# Exploring a minibinder against a protein tyrosine phosphatase

Our target is a protein tyrosine phosphatase, with this sequence: MFIKTTFRHVLFSLAVFSGTSAISTAASAADTNKAEPEVIFICTGNTGRSPMAEALAKQLVQKNNWNIDVESRGVNVDPKEITPEKGTETLLKQRGIDISDHRAQSLTEQDITKADYLLTMTESHKEKVLKRFPQSAGKVFTLAEFAKNENKDLDDPWGKPMPAYQKVADQLDTYLPLALEKIATAKPTK

We start from this minibinder: ELEFDLEEAERRIEKDDGVEVFRAKNGKYLVRAFIFKSKNSGRYRVVIVLEDKETGKTAWLKAYFDTLEEALQFALEFYEAFLALQ

Structure prediction before any mutation:
């Protein structure tokens, strides 16, 4: 129902703009070859889990030569703590990735508009995004749900030793390739 | 007729990661148009958000362009077509 209503209104607007048959043909040819999806990873503070996800995802995107824009945000950024967590920085340095220039950014309404996919580290993050931005329904998923249809959180490593950060990285190594391949091979959304 | 300064759009995209080109309404719908620049390719994405005022349901239209000028032209032409519907 929602999809049919949305699809028909979009097509109607396009048809009015340039004519029905011309719009259908042009939209099919242009959209498929030029699409570049935007994915935003989301945690609480944007200093630990989601910057790690962003960095590792960018590495995979580059390795696989995918056309995916990758960013990260926090749902509750502390303005006094906006630099990367040491554990995340250390883990990523071990993988040849330097994120010392990363600064935490809050999730905004403009980000909801920009993103094709909002991938949260936990179910609690997903619930907060949906509550604050109801229009994100249909774009917001937990990473585990999106990648493998699993009900599993990536636990907060903050204040814990390096094994906790390694556990998060191991989970990301499992989920990110699956999530990114799904995004890379999906038909463009309208 | 709505116009949007190309240099202002570029500055806003560079500073704020995007720009809202227009918003408009008719008796049933709200429409907003945005331009974002891809950090991966440097290409431009136009996002049109159409909201049904009664139900709050939202439709998303996306189009991709190699230049900001093409993206802006598309958004402004959409604006004019939307207003003509009244």
């Amino acid at each position: 129902m929602f999809i049919k209503t949305t699809f028909r209104h979009v097509l109607f607007s396009l048809a009015v703009f340039s004519g029905t048959s011309a719009i259908s043909t042009a939209a099919s040819a242009a959209d498929t070859n030029k699409a570049e999806p935007e994915v935003i990873f989301i945690c609480t503070g944007n200093t630990g889990r989601s910057p790690m996800a962003e960095a590792l995802a960018k590495q995979l995107v580059q390795k696989n030569n995918w056309n995916i824009d990758v960013e990260s945000r926090g749902v509750n950024v502390d303005p006094k703590e906006i630099t990367p967590e040491k554990g995340t920085e250390t883990l990523l340095k071990q993988r040849g990735i330097d994120i010392s220039d990363h600064r935490a950014q809050s999730l905004t309404e403009q980000d909801i508009t920009k993103a094709d996919y909002l991938l949260t580290m936990t179910e609690s993050h997903k619930e907060k995004v949906l509550k604050r931005f109801p229009q994100s329904a249909g774009k917001v998923f937990t990473l585990a749900e999106f990648a493998k249809n699993e009900n599993k959180d990536l636990d907060d490593p903050w204040g814990k030793p390096m094994p906790a950060y390694q556990k998060v990285a191991d989970q990301l190594d499992t989920y990110l390739p699956l999530a990114l391949e799904k995004i890379a091979t999906a038909k463009p959304t309208k | 007729e709505l116009e949007f300064d190309l240099e202002e759009a570029e500055r806003r995209i560079e500073k704020d990661d995007g720009v809202e080109v227009f918003r408009a309404k008719n008796g049933k719908y709200l429409v907003r148009a945005f331009i974002f620049k891809s950090k991966n390719s440097g290409r431009y994405r136009v996002v049109i958000v159409l909201e049904d005022k009664e139900t709050g349901k939202t439709a998303w239209l996306k189009a991709y362009f190699d230049t900001l000028e093409e993206a802006l032209q598309f958004a402004l032409e959409f604006y004019e077509a939307f207003l003509a519907l009244q």

All structures and binding effects here are model predictions, and experiments might show otherwise.

## Thr58→Trp/Leu61→Arg/Tyr64→Ser

We begin with three replacements in the binder's fifth strand, and predicted binding stays about the same. Trp58 reaches the target's Gln135, and Arg61 grazes its Ser28. Meanwhile, Ser64 gives up most of the contact the tyrosine had with target residues Lys34, Ala35 and Glu36. Gains and losses may cancel. We keep the starting design.

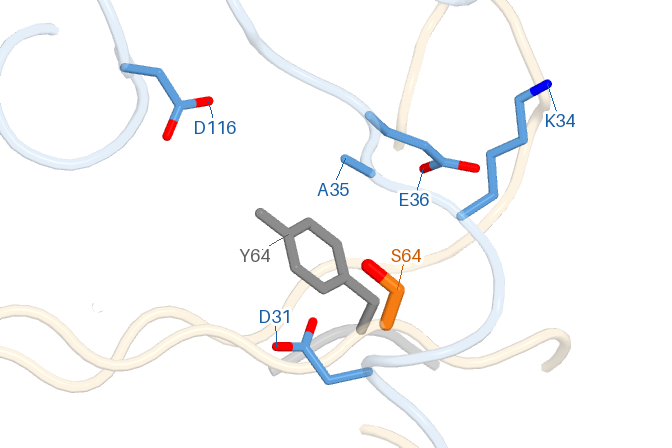
Tyr64→Ser near the target's Lys34, Ala35 and Glu36, with the old side chain gray, the new one orange and target residues blue. The close-ups each come from a single predicted structure, whose polar contacts are dashed; some don't hold up in repeat predictions, and the text doesn't count them.

## Leu85→Ile

Near the binder's C-terminus, Leu85→Ile leaves the modelled interface essentially unchanged. Neither isomer makes a lasting contact with the target, so moving the side chain's branch point has little to act on. Leucine stays.

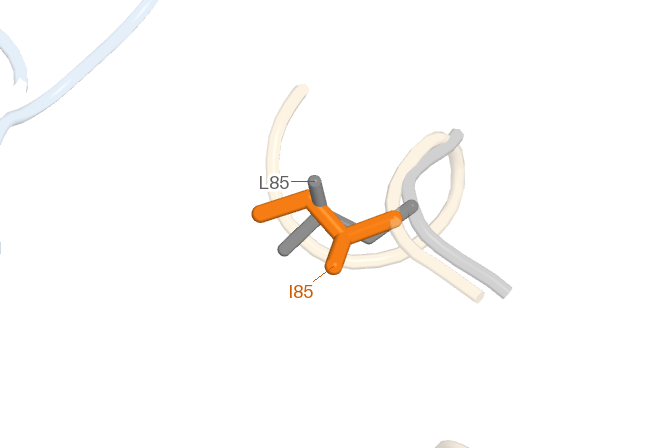
Leu85→Ile, with the old binder laid onto the new pose and no target residue close enough to draw.

## Asp16→Glu/Ser38→Tyr/Arg45→Tyr

Together, these replacements are predicted to impair binding severely. Glu16 keeps the backbone hydrogen bond to the target's Gln110. Tyr38 lies against target residues Glu36 and Asp69, but loses serine's hydrogen bond to Asp69. Tyr45 turns toward the target's Lys114, giving up arginine's salt bridge to that same aspartate. Bulky, neutral rings may suit this acidic patch poorly, though we cannot divide the blame. We drop all three.

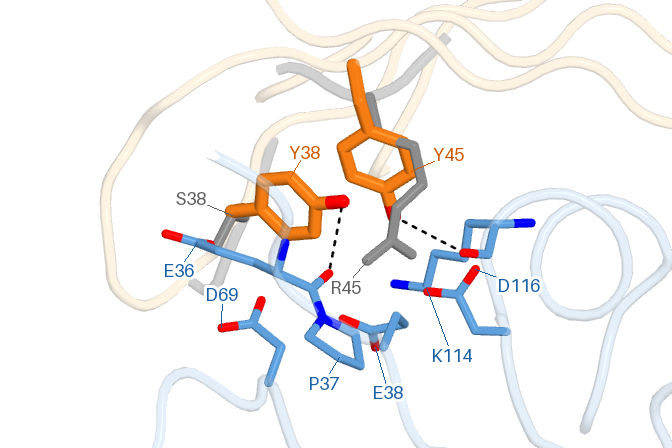
Arg45→Tyr and Ser38→Tyr, with the target's Glu36, Asp69, Lys114 and Asp116.

## Glu77→Asn

With Glu77→Asn in the binder's second helix, predicted binding hardly moves. The glutamate has no regular partner, and the asparagine only brushes the target's Thr5 and His9. The charge here seems to matter little, and the replacement is set aside.

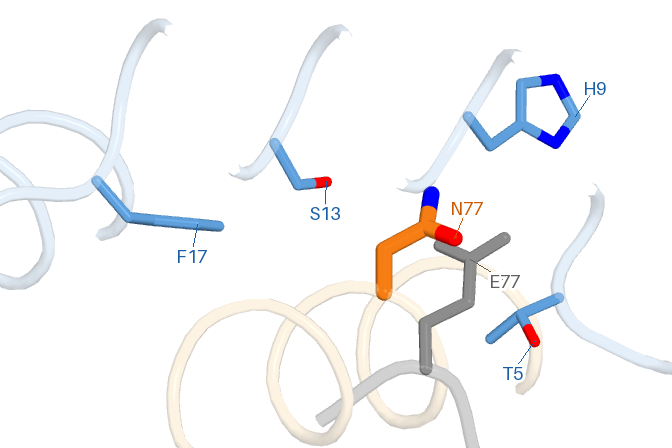
Glu77→Asn beside the target's Thr5 and His9.

## Phe36→Tyr

Add a hydroxyl to Phe36, in the binder's third strand, and the modelled interface deteriorates. Both rings rest against the target's Gln110, Thr113 and Lys114, but the variant loses the backbone hydrogen bond from binder Asp16 to Gln110. Perhaps the hydroxyl, which finds no bonding partner on the target, disturbs a snug fit. We keep phenylalanine.

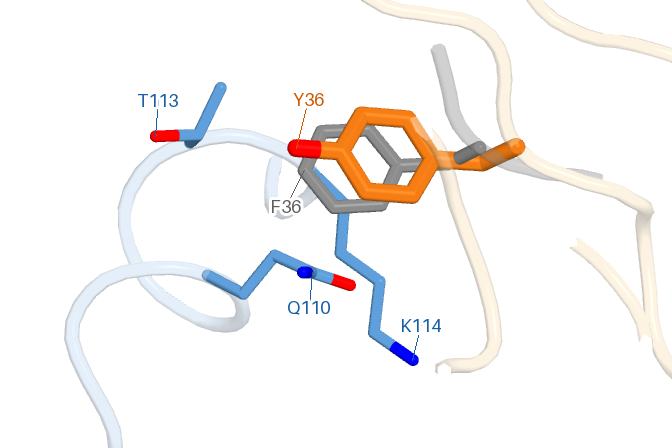
Phe36→Tyr against the target's Gln110, Thr113 and Lys114.

## Ser38→Lys

Two residues along the same strand, Ser38→Lys is predicted to improve binding. Serine offers hydrogen bonds to the target's Glu36 and Asp69. Lysine lays its long chain against both, bonds to the Glu36 backbone, and forms salt bridges with Asp69 and the target's own residue 38, a glutamate. A flexible positive side chain is a natural match for these clustered acids, which probably explains the gain.

The pose shifts too. Binder Arg43 now pairs with target Glu36, and binder Arg45 trades Asp69 for Asp116. This variant becomes the best design so far.

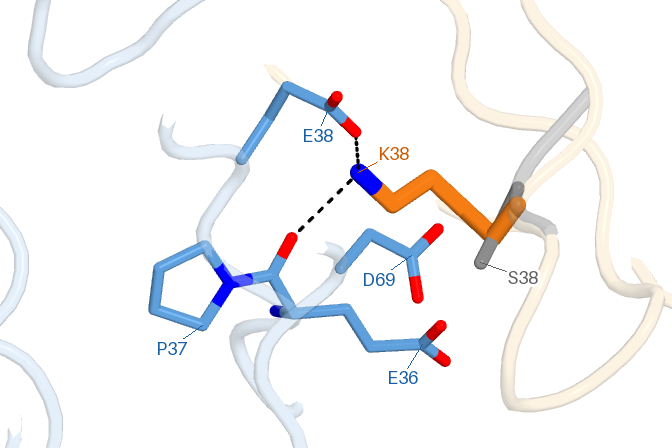
Ser38→Lys among the target's Glu36, Pro37, Glu38 and Asp69.

## Val19→Tyr/Ser41→Tyr/Thr67→Met

On this new background, the three replacements are predicted to impair binding. Binder position 19 still only skims the target's Gln110, and position 67 stays out of contact. At loop position 41, tyrosine exchanges serine's hydrogen bond to target Glu36 for one to target Asn67, and leans on both residues. The binder moves, and its Asn40 loses a backbone hydrogen bond to target Asp69. Crowding of the loop is a plausible cause, although Tyr41 is not tested alone. None is kept.

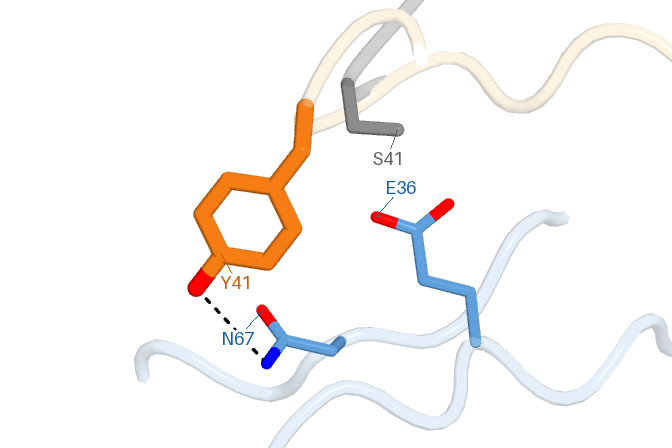
Ser41→Tyr beside the target's Glu36 and Asn67.

## Leu85→Phe

Back at the binder's tail, Leu85→Phe makes no appreciable difference to predicted binding. In the current pose, leucine touches the target's Leu14, and phenylalanine does the same. The larger ring apparently adds nothing useful, so we stay with leucine.

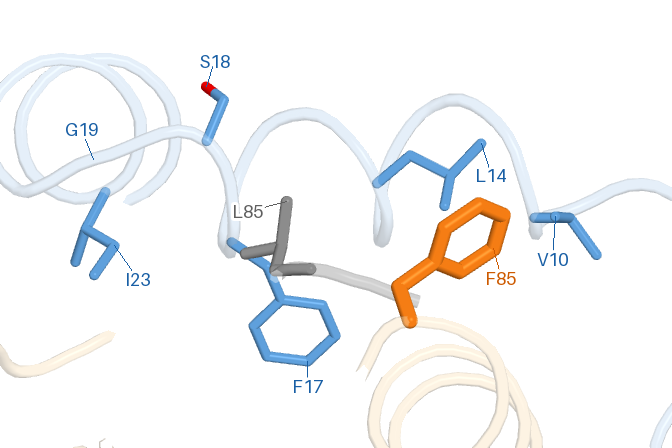
Leu85→Phe near the target's Leu14, Phe17 and Ile23.

## Tyr29→Phe

The modelled interface is about as good after Tyr29→Phe, in the binder's third strand, as before. The ring moves from the target's Ile23 to its Phe17, swapping one hydrophobic neighbour for another. The hydroxyl looks dispensable, but removing it brings no advantage, and Tyr29 remains.

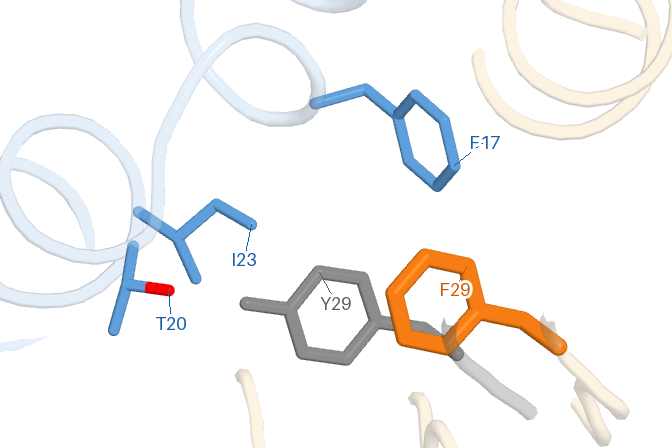
Tyr29→Phe with the target's Phe17, Thr20 and Ile23.

## Trp60→Tyr

With Trp60→Tyr, in the binder's fifth strand, the modelled interface improves. Tryptophan contacts the target's Thr113 and Lys139, while tyrosine keeps only Lys139. Some distance away, binder Leu6 picks up the target's Met1. These contacts do not readily explain the gain; a smaller ring may simply fit more comfortably. We carry Tyr60 forward with Lys38 as the best design so far.

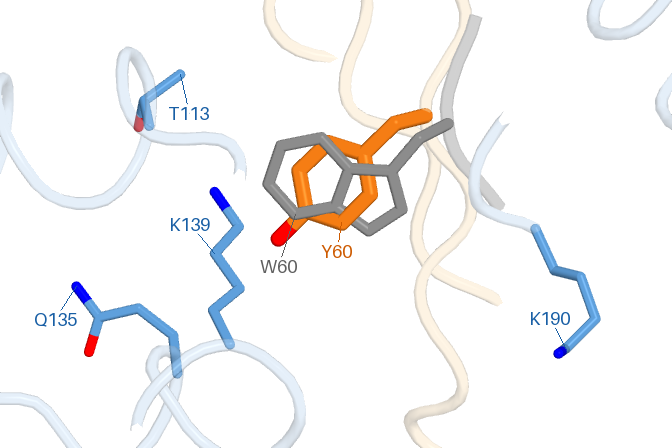
Trp60→Tyr among the target's Thr113, Gln135, Lys139 and Lys190.

## Tyr60→Phe

Now remove that hydroxyl with Tyr60→Phe, and predicted binding holds steady. Phenylalanine sits against the target's Lys139 just as tyrosine does, suggesting that the ring supplies the useful contact, probably with lysine's hydrocarbon chain. The best design so far retains Tyr60.

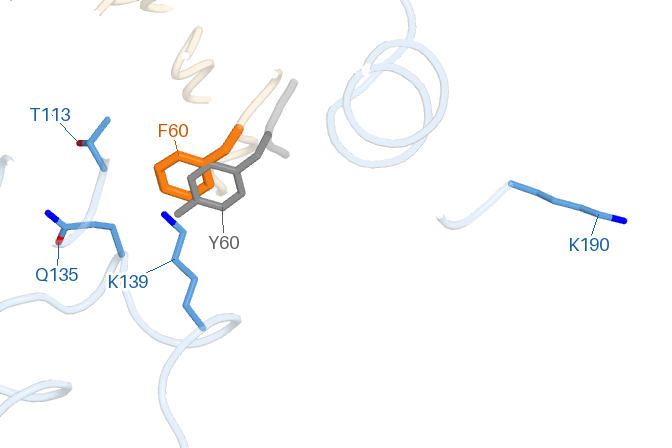
Tyr60→Phe among the target's Thr113, Gln135, Lys139 and Lys190.

## Gly18→Ser/Tyr60→His/Ala81→Ile

When these replacements come together, the modelled interface deteriorates. Ser18 gains a hydrogen bond to the target's Gln110, but its binder neighbours lose theirs to the target: Asp16 its backbone bond to Gln110, and Asp17 its salt bridge with Lys114. The smaller, more polar His60 leaves target Lys139 and only grazes Lys190. In the second helix, Ile81 meets target Ser13, where alanine lightly touched Val10 and Leu14. Losing glycine's flexibility or tyrosine's contact could each be costly. We discard the set.

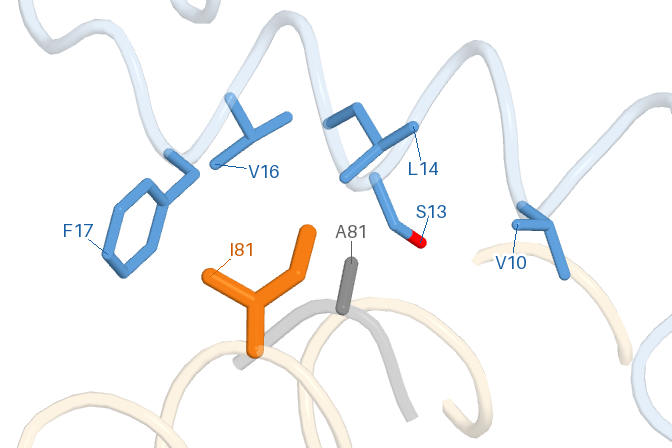
Ala81→Ile near the target's Val10, Ser13 and Leu14.

## Asn40→Ile/Ala59→Thr/Tyr60→Phe

This combination is predicted to improve binding. In the binder's loop, Ile40 gives up asparagine's side-chain hydrogen bonds to target Ile68 and Asp69, keeps the backbone bond to Asp69, and nestles against target Asn67. Thr59 loses alanine's faint touch on target Ile23. Phe60 now spans the target's Thr113, Gln135 and Lys139, while binder Val49 and Thr58 join in at Thr113 and Gln135, respectively.

Closer nonpolar packing may be the benefit. Remember, though, that Phe60 alone changed little, so the gain seems to need one or both of its companions. All three enter the best design so far.

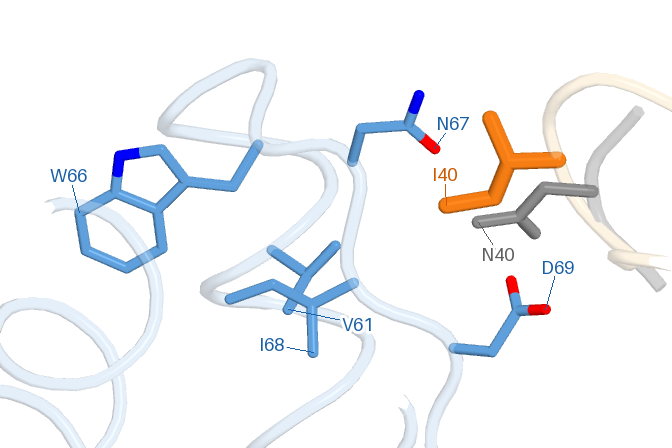
Asn40→Ile beside the target's Trp66, Asn67, Ile68 and Asp69.

## Thr59→Val

Thr59→Val has no clear effect on predicted binding. The two side chains are similar in shape, and neither maintains contact with the target. The binder's threonine hydroxyl therefore seems unimportant to the interface. Thr59 stays in place.

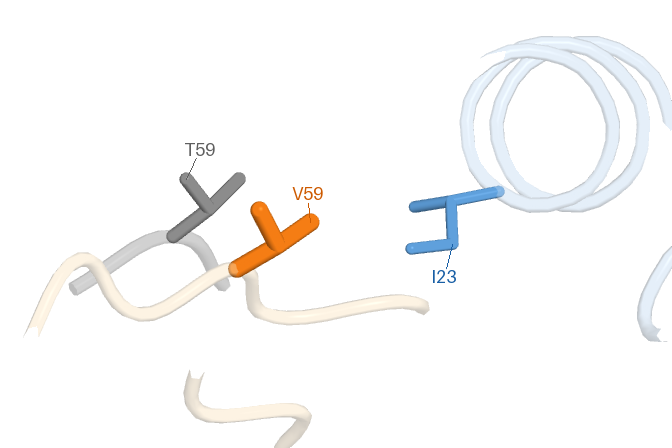
Thr59→Val, with the target's Ile23.

## Glu77→Asp

Shortening the side chain with Glu77→Asp leaves predicted binding much as it was. Unlike glutamate, the aspartate lies against the target's Thr5, Thr6 and His9 and forms hydrogen bonds to the latter two. So new contacts need not mean a better design; these may only replace equally good bonds to water. We keep glutamate.

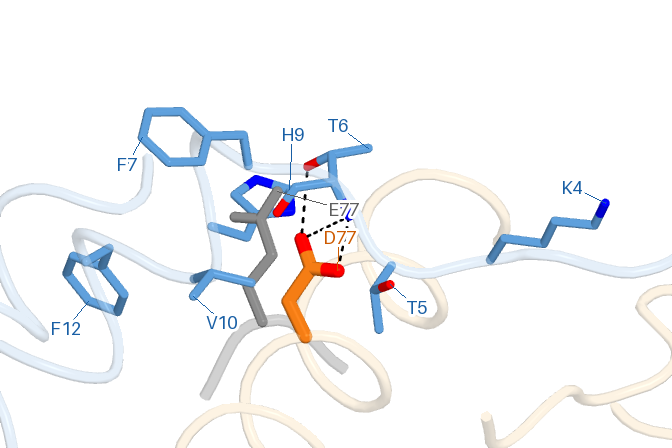
Glu77→Asp beside the target's Thr5, Thr6 and His9.

## Gln86→Asn

At the binder's very end, Gln86→Asn neither helps nor harms the modelled interface appreciably. Neither amide settles against the target, as we might expect of a free terminus. The replacement is not carried forward.

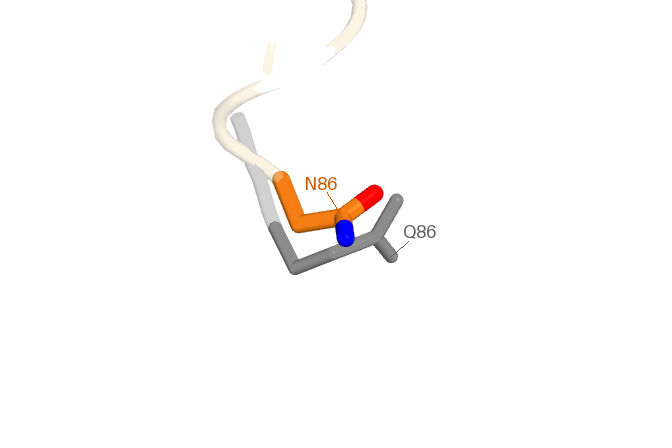
Gln86→Asn, with the old binder laid onto the new pose and no target residue near enough to show.

## Asp17→Arg/Arg43→Phe/Phe60→Gln

Here the modelled interface deteriorates sharply. The variant cannot be placed reliably on the target, so we can only reason from what it removes. Binder Asp17 pairs with target Lys114, which an arginine would tend to repel. Binder Arg43 supplies a salt bridge to target Glu36 and a hydrogen bond to the Lys34 backbone, both impossible for a phenyl ring. Gln60 takes away the aromatic surface against target Thr113, Gln135 and Lys139. Any of these could contribute, and we keep none.

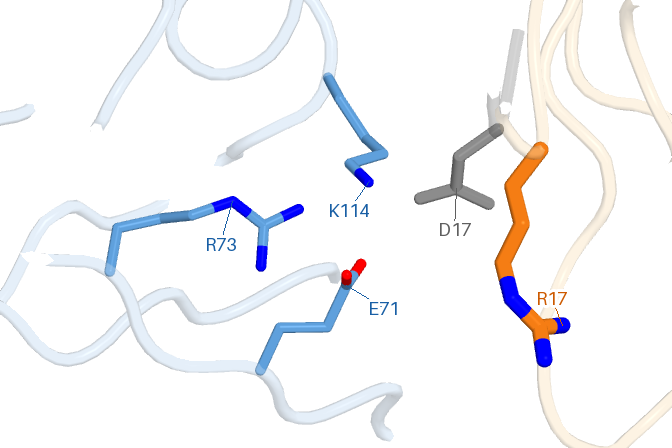
Asp17→Arg, with the variant laid onto the earlier design's pose, near the target's Glu71, Arg73 and Lys114.

## Lys38→His

On its own, Lys38→His is predicted to impair binding greatly. Histidine still touches the target's Glu36 and Asp69, and bonds to the backbone of Glu36 and Pro37. But the salt bridges to target Glu38 and Asp69 vanish, the pose shifts, and binder Arg43 loses its hold on the target's Lys34 backbone. Histidine is shorter, stiffer and mostly neutral, so charge and reach appear to be what count here. That also fits lysine's advantage over serine and the poor showing of the variant with Tyr38. Lysine stays.

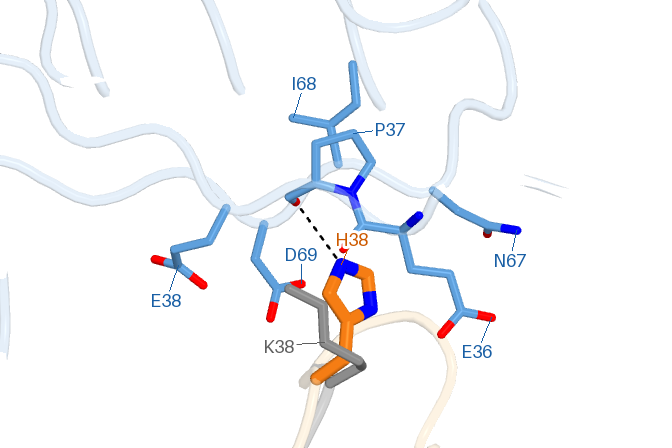
Lys38→His among the target's Glu36, Pro37, Glu38, Asn67 and Asp69.

## What this target wants from a binder

The best design overall carries Ser38→Lys/Asn40→Ile/Ala59→Thr/Trp60→Phe, and its modelled interface is confidently placed and greatly improved over the start.

Here is its sequence: ELEFDLEEAERRIEKDDGVEVFRAKNGKYLVRAFIFKKKISGRYRVVIVLEDKETGKTTFLKAYFDTLEEALQFALEFYEAFLALQ

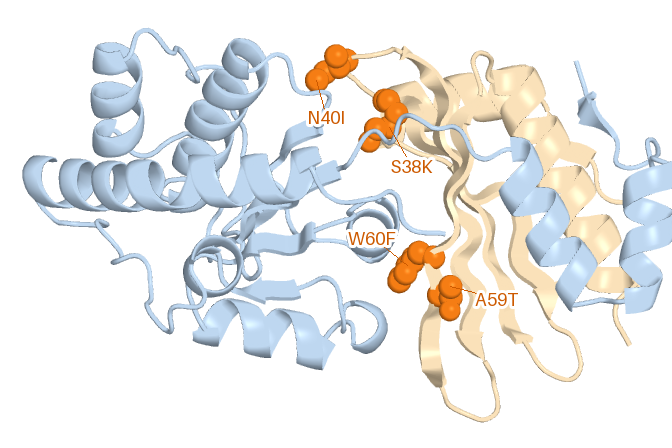
The whole final complex, with the target pale blue, the binder pale orange and side chains that differ from the start as orange spheres.

Above all, the predictions favor a long, positive side chain at binder position 38, facing the target's acidic Glu36, Glu38 and Asp69. Further charge pairs surround it: binder Lys39 with target Glu71, Arg43 with Glu36, Arg45 and Lys62 with Asp116, Asp17 with Lys114, and Arg32 with Glu109. These are not tested singly, but variants that replace Asp17, Arg43 or Arg45 fare badly.

They also favor nonpolar side chains over the target helix bearing Gln110, Thr113 and Lys114, supplied by binder Phe34, Phe36, Val47 and Val49. Position 60 does best with a phenylalanine or tyrosine ring against target Lys139. In the loop, the favored design has isoleucine at 40 and a small serine at 41, with backbone bonds from positions 39 and 40 to target Asp69.

The predictions argue against histidine at binder position 38 and tyrosine at 36. Less firmly, since these come only in combinations, they discourage tyrosine at 38, 41 or 45, and histidine or glutamine at 60. The single replacements at 29, 59, 77, 85 and 86 change little, even when they add contacts. What the predictions favor is matched charge and well-fitted rings at the centre of the interface.